Biochemist: The target is a chromosomal replication initiator DnaA C-terminal domain-containing protein from Mesorhizobium.

Target sequence: MKRVAEKSRPKRVATTLHAMIKQRGIPEWVRQIVRETCIEYGVPMVRVLGACRRAEVCLARYAAIYRVKHIRRRASAKKIGEWFGRDHTSVFFALARHAEITGRPSLTRYALVSCANPKRRPKPRKIR

Starting nanobody, numbered sequentially: QVQLVESGGGLVQPGGSLRLSCAASGITSRFYLMGWYRQAPGKQRELVARSFMPRETSYADSVKGRFTISRDNDKSTVYLQMNSLKPEDTAVYYCNIERIRPPRIRSEESWGQGTQVTVSS

Predicted structure:
């Protein structure tokens, strides 16, 4: 009775990488981008596609989302969210955050109101 | 506490080269955005170059192709190699380290004291 119904999921239940890829229909070209990004950042792919909130995993997830959008500009934030297990607002945040961190061009009009405090530091110049 | 010490500034003729160094101490995480900024008299401080992870570097348009940012992880040191210097590159150059803490928006910054670069005949 108090099994999984009182919690969003059991503590030891984990979604396997293979299961997430199959269930979400993640295309091979997206999987390749995520794999390469995970190697670069030194994090497991299953955590990037999962719910992990560790800093290094979040940074890798933002980079992977940005790279997917950069390759396929017409892919919607909703579609990308389906692949990454995130809603479209989280995708917009990831795109904006990665661009802001790295100085890469913005791929979204989403404003990082809480991410940027103009009174604390000068705004970085756009890098082309 | 992260502390930064810049060096390598000086007076150089147009077309010359300088290599700025920024020695960092107190680094406890590899998730730092490292960068160089400059401020000329009467102007706002502007970004020159940034480095995050080995593959994420960016440069201001005015220095692209002439300046190169790099890191020596063994020495906790970041460099700015400046080639083909022009009088308009004259400024105080500041090293900056910014700790990135996603998903949090706020970050901690540390700045060096600055090093003067003067490019004139």
């Amino acid at each position: 009775m108090k099994r999984v119904a009182e919690k969003s999921r059991p503590k030891r239940v984990a979604t396997t990488l293979h299961a997430m890829i199959k269930q979400r229909g993640i295309p091979e070209w997206v999987r390749q981008i995520v794999r390469e990004t995970c190697i670069e950042y030194g994090v497991p792919m299953v955590r990037v596609l999962g719910a992990c909130r560790r800093a290094e995993v979040c940074l890798a997830r933002y980079a992977a989302i940005y790279r997917v959008k950069h390759i396929r500009r017409r892919a919607s934030a909703k579609k990308i969210g389906e692949w990454f297990g995130r809603d479209h607002t989280s995708v917009f945040f990831a795109l904006a955050r990665h661009a802001e961190i790295t100085g890469r061009p913005s791929l979204t009009r989403y404003a990082l109101v809480s991410c940027a405090n103009p009174k604390r530091r000068p705004k970085p110049r756009k890098i082309r | 506490q992260v502390q930064l010490v810049e060096s390598g500034g000086g007076l150089v003729q147009p077309g010359g080269s300088l290599r700025l160094s920024c020695a960092a101490s107190g680094i406890t995480s590899r998730f730092y955005l490292m960068g160089w900024y400059r401020q000329a008299p009467g102007k706002q401080r502007e970004l020159v170059a940034r480095s995050f992870m080995p593959r994420e570097t960016s440069y201001a348009d005015s220095v692209k192709g002439r300046f190169t940012i790099s890191r020596d992880n063994d020495k906790s040191t970041v460099y700015l190699q400046m080639n083909s210097l022009k009088p308009e590159d004259t400024a105080v150059y500041y090293c900056n380290i910014e700790r990135i803490r996603p998903p949090r928006i706020r970050s901690e910054e540390s700045w060096g004291q600055g090093t003067q670069v003067t490019v004139s005949s």

All structures and binding effects here are computed, not measured.

What's the verdict on E56W?

Structural biologist: Unfavourable, with weaker predicted binding. The binder's Glu56, in CDR2, forms salt bridges with target Arg67 and Arg104 and lies against His98 and Thr102. The variant has no reliable pose, but removing an acid from between these arginines is a likely cost.

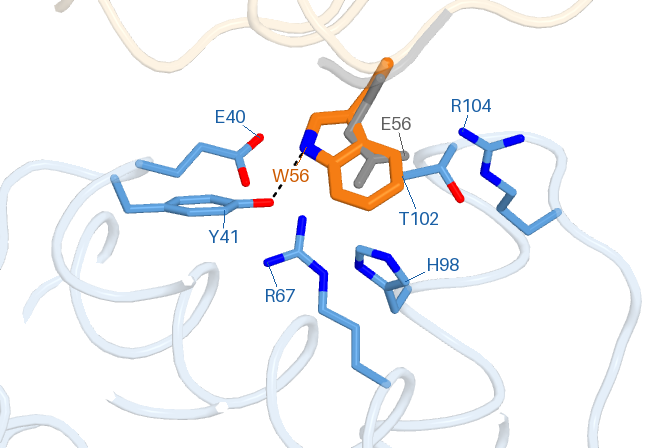
E56W near target Arg67, His98 and Arg104, with the old side chain gray, the new one orange and target residues blue. The close-ups each come from a single predicted structure, whose polar contacts are dashed; some don't hold up in repeat predictions, and the text doesn't count them.

Biochemist: Assume F31W+S58F were introduced. Is binding predicted to drop?

Structural biologist: Yes, it is. In the reference, still our starting design, CDR1's Phe31 rests on target Glu56 and Leu59, and CDR2's Ser58 hydrogen-bonds to the target's Thr102 backbone. Both swaps add bulk and one removes a hydroxyl, but with no dependable pose I can't divide the blame.

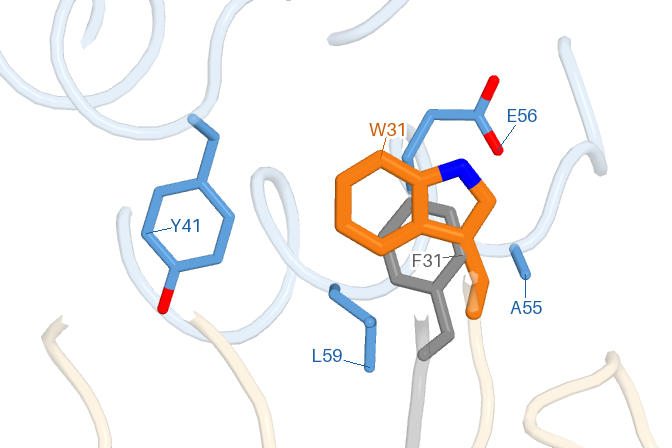
F31W beside target Tyr41, Glu56 and Leu59.

Biochemist: Statement: I100F+I105E would impair recognition of the target. True?

Structural biologist: True, according to the prediction. These CDR3 isoleucines touch the target, Ile100 at Ile101 and Ile105 at Ser114. A rigid ring or a new charge could disturb that packing, though the variant's placement is too uncertain to say.

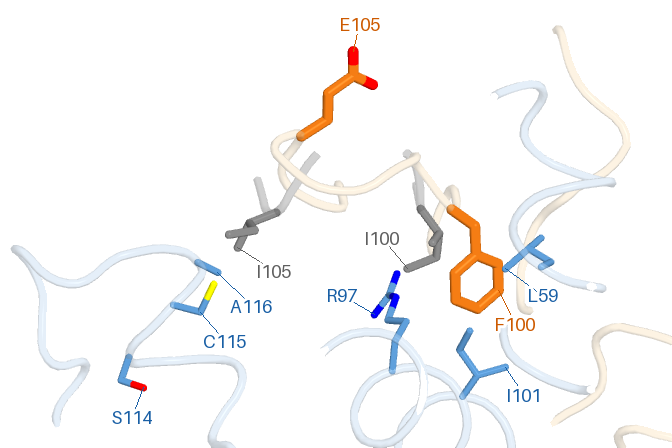
I100F+I105E near target Ile101 and Ser114.

Biochemist: Does the L33V+P54R variant lose affinity?

Structural biologist: No, it gains predicted affinity and becomes the reference. In CDR1, Leu33 only grazes target Ile101, whereas Val33 packs against it. In CDR2, Arg54 brushes target Glu40, where proline has no lasting contact. The binder's Arg50 also gains a hydrogen bond to the Ile101 backbone, and its Ser58 meets target Gly103. The fit seems closer, though either swap could be responsible.

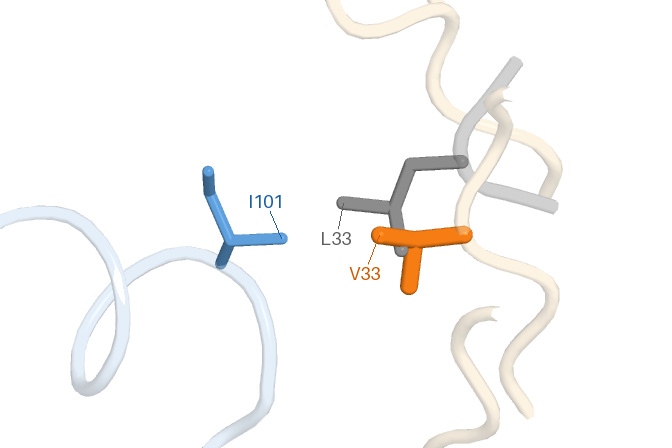
L33V beside target Ile101.

Biochemist: Evaluate R55S: better binder, worse binder, or equivalent?

Structural biologist: Equivalent in the prediction, so we keep Arg55. This CDR2 residue forms a salt bridge with target Glu40 but sits near the like-charged Arg67. Serine hydrogen-bonds to both, and the binder's Arg54 settles onto Glu40. Those gains plausibly offset the lost bridge.

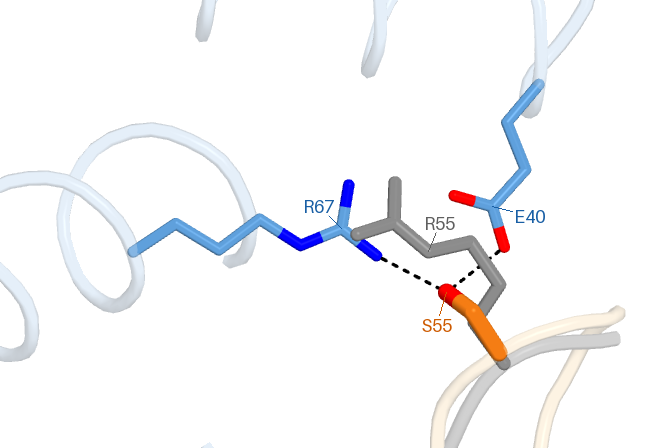
R55S with target Glu40 and Arg67.

Biochemist: What's the verdict on P102A+P103G+R106L, in CDR3?

Structural biologist: Neutral. Predicted binding is about the same, and the reference stands. Pro102 lies against target Ala55, Cys58, Leu59 and Tyr62, while alanine just skims Ala55. Gly103 adds faint contact with target Ala55 and Arg97, and position 106 has no steady partner either way. The contacts don't explain why the lost packing costs so little.

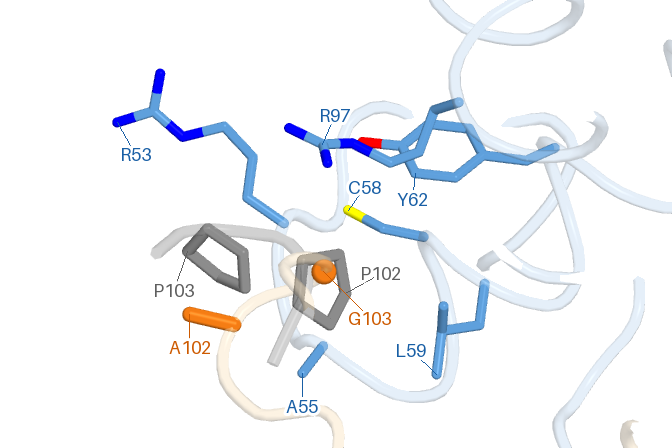
P102A+P103G near target Ala55, Cys58, Leu59 and Tyr62.

Biochemist: Assume R54K were introduced. Is binding predicted to drop?

Structural biologist: No, it's predicted to stay level, so Arg54 remains. Lysine packs against target Glu40 more fully, and the binder's Arg55 and Glu56 add contacts with target Arg104, without a net benefit. Either long, positive side chain seems acceptable beside this acid.

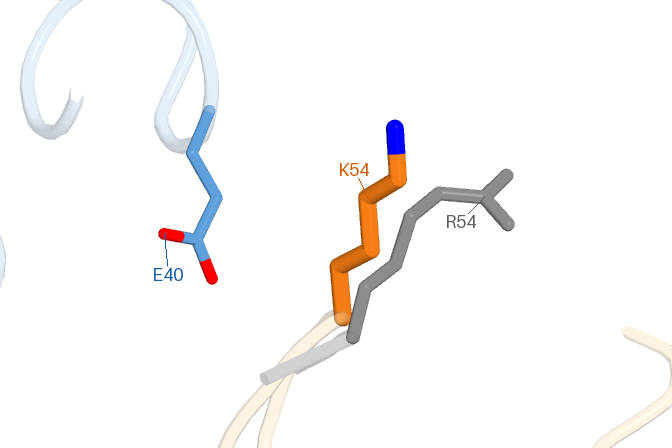
R54K beside target Glu40.

Biochemist: Statement: F31Y would impair recognition. True?

Structural biologist: True, modelled recognition suffers. Phe31 nestles against target Tyr41, Glu56 and Leu59. Tyrosine keeps the latter contacts but trades packing on Tyr41 for a hydrogen bond to its backbone. The binder's own Glu56 also ends up near target Glu40, a possible repulsion. The added hydroxyl apparently doesn't pay for itself.

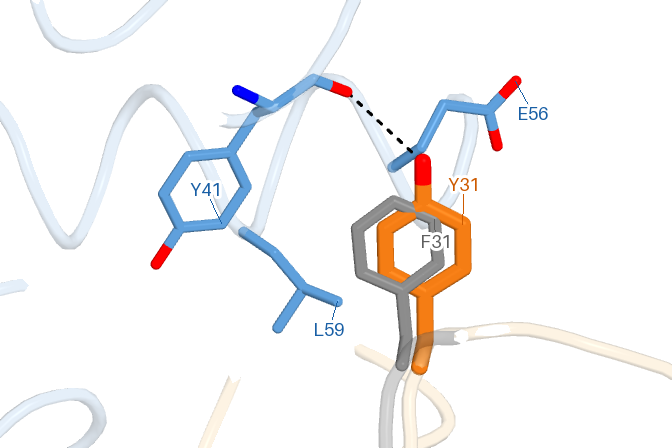
F31Y among target Tyr41, Glu56 and Leu59.

Biochemist: Does the V33E+R55S+S58N variant lose affinity?

Structural biologist: Yes, predicted affinity falls sharply, and no credible pose emerges. R55S is neutral alone, which points toward the other swaps or the combination. I suspect V33E, which puts a charge where valine meets the target's hydrophobic Ile101, but S58N also alters the contact with target Thr102 and Gly103.

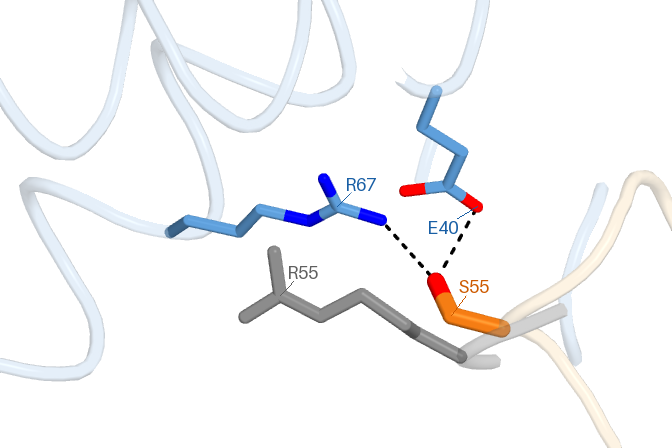
R55S near target Glu40 and Arg67.

Biochemist: Evaluate R30S+S107E: better, worse, or equivalent?

Structural biologist: A worse binder, by prediction. CDR1's Arg30 hydrogen-bonds to the target's Tyr41 backbone, and the short serine has no steady contact. Position 107, in CDR3, has none before or after. The pose shifts, bringing the binder's Glu56 near target Glu40. The lost bond may matter, but so may the added negative charge.

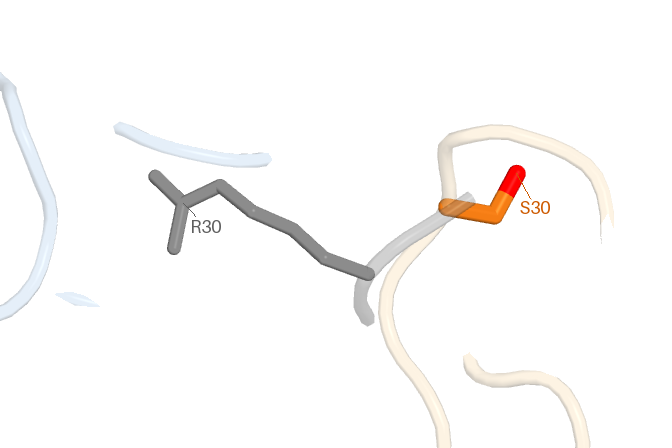
R30S with the two binders overlaid and no target residue close enough to draw.

Biochemist: What's the verdict on R50S+F52V+R104G?

Structural biologist: Very unfavourable, with much weaker predicted binding and no trustworthy pose. In CDR2, Arg50 bonds to the target's Ile101 backbone, and Phe52 spans target Tyr41, Leu59, Ile101 and Thr102. The binder's Arg104, in CDR3, only brushes target Arg97. Losing the well-embedded ring is a plausible cause, but all three side chains shrink together.

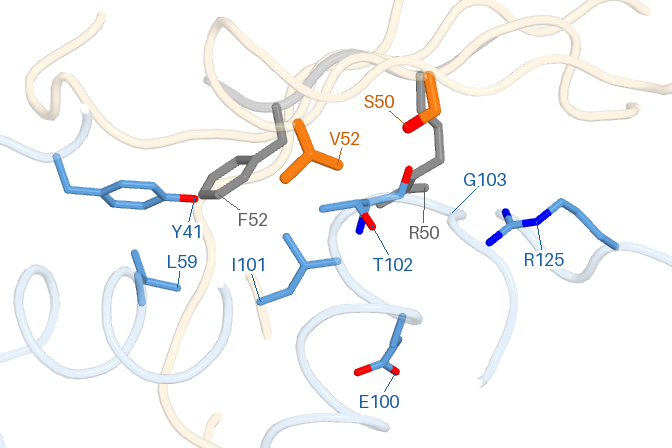
F52V+R50S laid onto the reference pose, near target Tyr41, Leu59, Ile101 and Thr102.

Biochemist: Assume V33I+M53G were introduced. Is binding predicted to drop?

Structural biologist: Yes, steeply, and the binder can't be placed with confidence. Glycine removes the side chain that CDR2's Met53 lays against target Tyr41 and may loosen the loop. Isoleucine might also crowd target Ile101 where Val33 fits. I can't separate those effects.

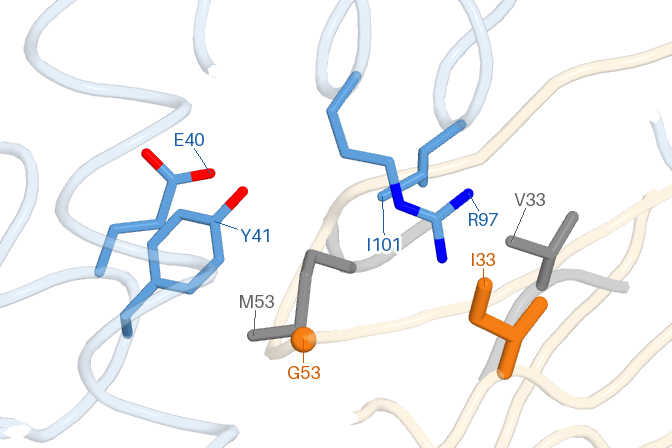
V33I+M53G near target Tyr41 and Ile101.

Biochemist: Statement: S58N+E98R would impair recognition. True?

Structural biologist: Not true; predicted recognition improves, and this becomes the reference. In CDR3, Glu98 has no steady partner, whereas Arg98 forms a salt bridge with target Glu100, despite nearby Arg97. Asn58 loses serine's hydrogen bond and only skims target Thr102, Gly103 and Arg104. The pose shifts, costing the binder's Arg50 its bond to target Ile101 and Pro102 its contact with target Tyr62. The new bridge is the likeliest benefit, though it isn't isolated.

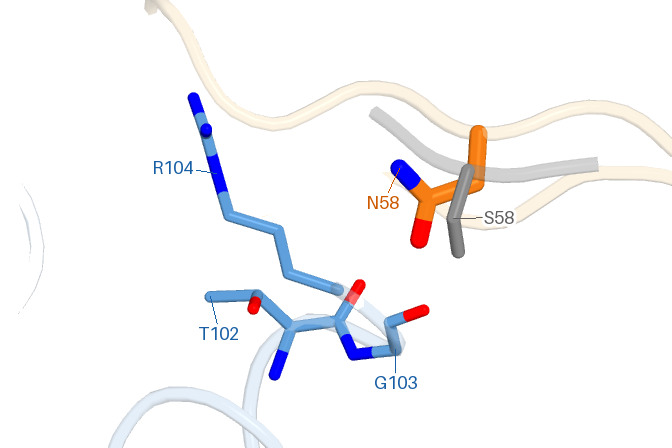
S58N beside target Thr102, Gly103 and Arg104.

Biochemist: Does the E56D variant lose affinity?

Structural biologist: No, computed affinity rises, and we carry it forward. Aspartate keeps the salt bridges to target Arg67 and Arg104 and the hydrogen bond to His98, and now packs against Arg104, although it sits near the negative Glu40. The binder's Arg55 gains contacts with both arginines, and its Asn58 bonds to the target's Thr102 backbone. The shorter acid may let CDR2 sit closer.

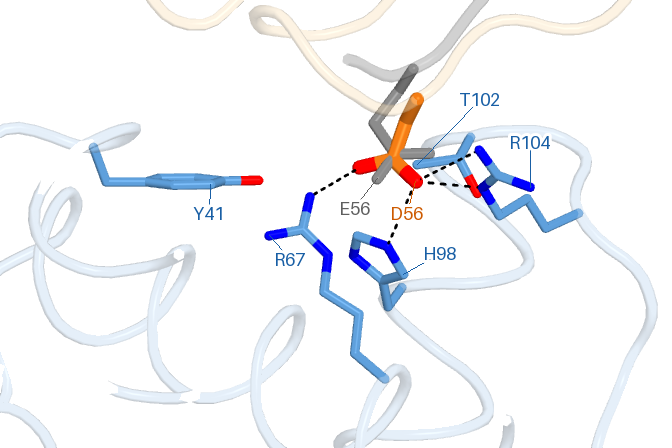
E56D among target Arg67, His98, Thr102 and Arg104.

Biochemist: Evaluate P102S: better, worse, or equivalent?

Structural biologist: Equivalent, as modelled, so the reference is unchanged. Proline rests on target Ala55 and Leu59, while serine's backbone bonds to target Arg97. The binder's Arg104 loses its own bond to Arg97, and Pro103 moves onto target Ala55, Cys58 and Tyr62. CDR3 seems simply to redistribute its contacts.

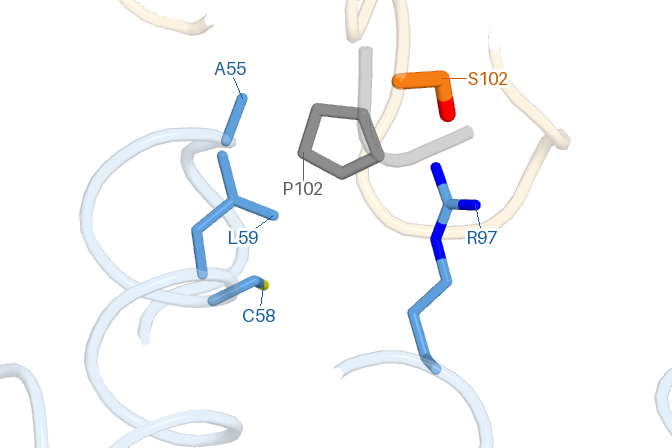
P102S near target Ala55, Leu59 and Arg97.

Biochemist: What's the verdict on R54N+D56E+I100L?

Structural biologist: Strongly unfavourable in the prediction, with a shifted pose. Asn54 loses arginine's packing and backbone bond with target Glu40. The binder's Glu56 keeps the salt bridges but loses the bond to target His98, and its Met53 and Arg55 shed contacts too. Leu100 meets target Leu59 and Ile101 just as isoleucine does. That suggests the trouble lies in CDR2, where D56E reverses a favourable swap.

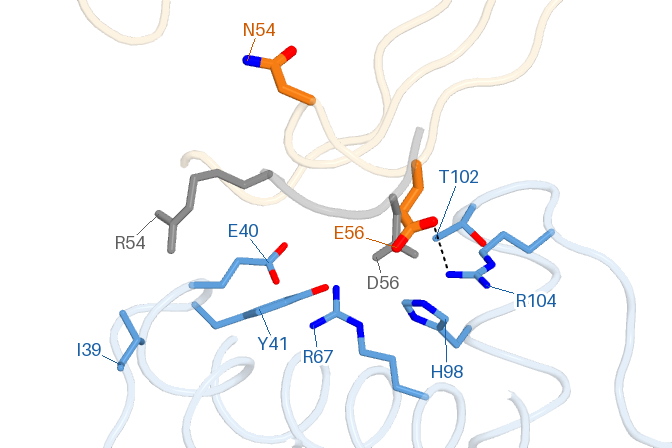
D56E+R54N near target Glu40, Arg67, His98 and Arg104.

Biochemist: Assume R55Y+P102S+R104S were introduced. Is binding predicted to drop?

Structural biologist: No, it's predicted to rise, giving a new reference. Tyr55 keeps the backbone bonds to target Glu40 and Arg104, giving up the Glu40 salt bridge but also the like charge beside Arg67. Ser102 still touches target Ala55 and Leu59 and hydrogen-bonds to Tyr62. Ser104 retains the backbone bond to target Arg97. The binder's Arg101 now bonds to Arg97 too, while its Ile105 trades a bond there for packing on target Phe93 and Arg97. Shedding positive charge near target arginines may help. P102S is neutral alone, so the gain presumably needs one or both of the other swaps.

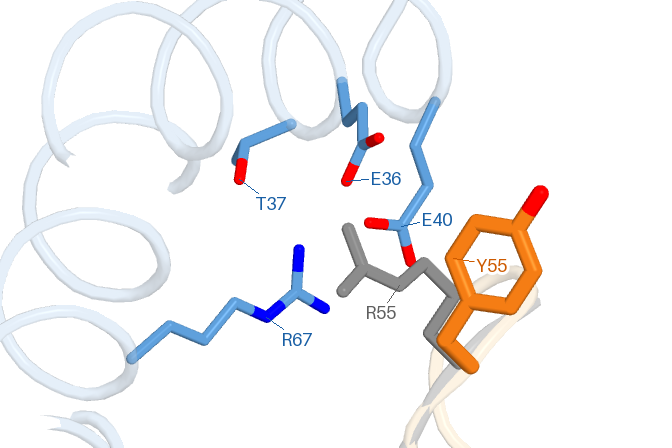
R55Y beside target Glu40 and Arg67.

Biochemist: Which design is best overall?

Structural biologist: That last one, carrying L33V+P54R+R55Y+E56D+S58N+E98R+P102S+R104S. Its predicted binding is far better than the start's, with a confidently modelled interface.

Final sequence: QVQLVESGGGLVQPGGSLRLSCAASGITSRFYVMGWYRQAPGKQRELVARSFMRYDTNYADSVKGRFTISRDNDKSTVYLQMNSLKPEDTAVYYCNIRRIRSPSIRSEESWGQGTQVTVSS

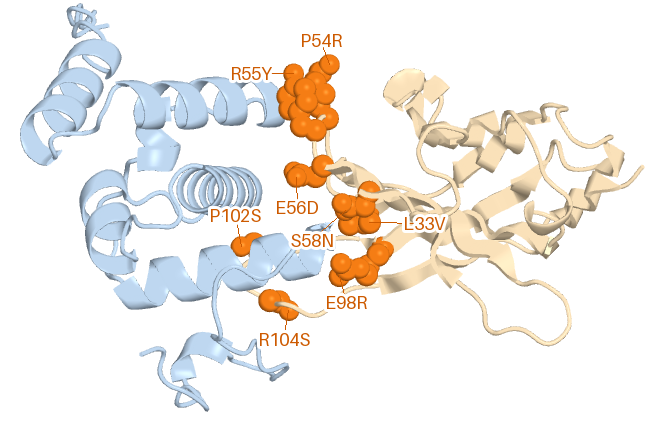
The final complex, target pale blue and binder pale orange, with side chains that differ from the start as orange spheres.

Biochemist: So what does this target want from a binder?

Structural biologist: The predictions favour a hydrophobic centre, with the binder's Phe31, Val33, Phe52, Met53 and Ile100 covering target Tyr41, Leu59 and Ile101. Around it, they favour an acid at binder position 56, preferably aspartate, facing target Arg67, His98 and Arg104. The best design also has Arg98 opposite target Glu100, Arg30 reaching the target's Tyr41 backbone, and Arg54 beside target Glu40, where lysine serves about equally well.

Binder positions 55 and 102 are more forgiving and accept neutral, polar side chains, while CDR3 holds target Arg97 largely through its backbone. Avoid tryptophan at binder position 56 and tyrosine at 31. Be wary, too, of charging or greatly resizing the hydrophobic centre, although that warning rests on combined swaps.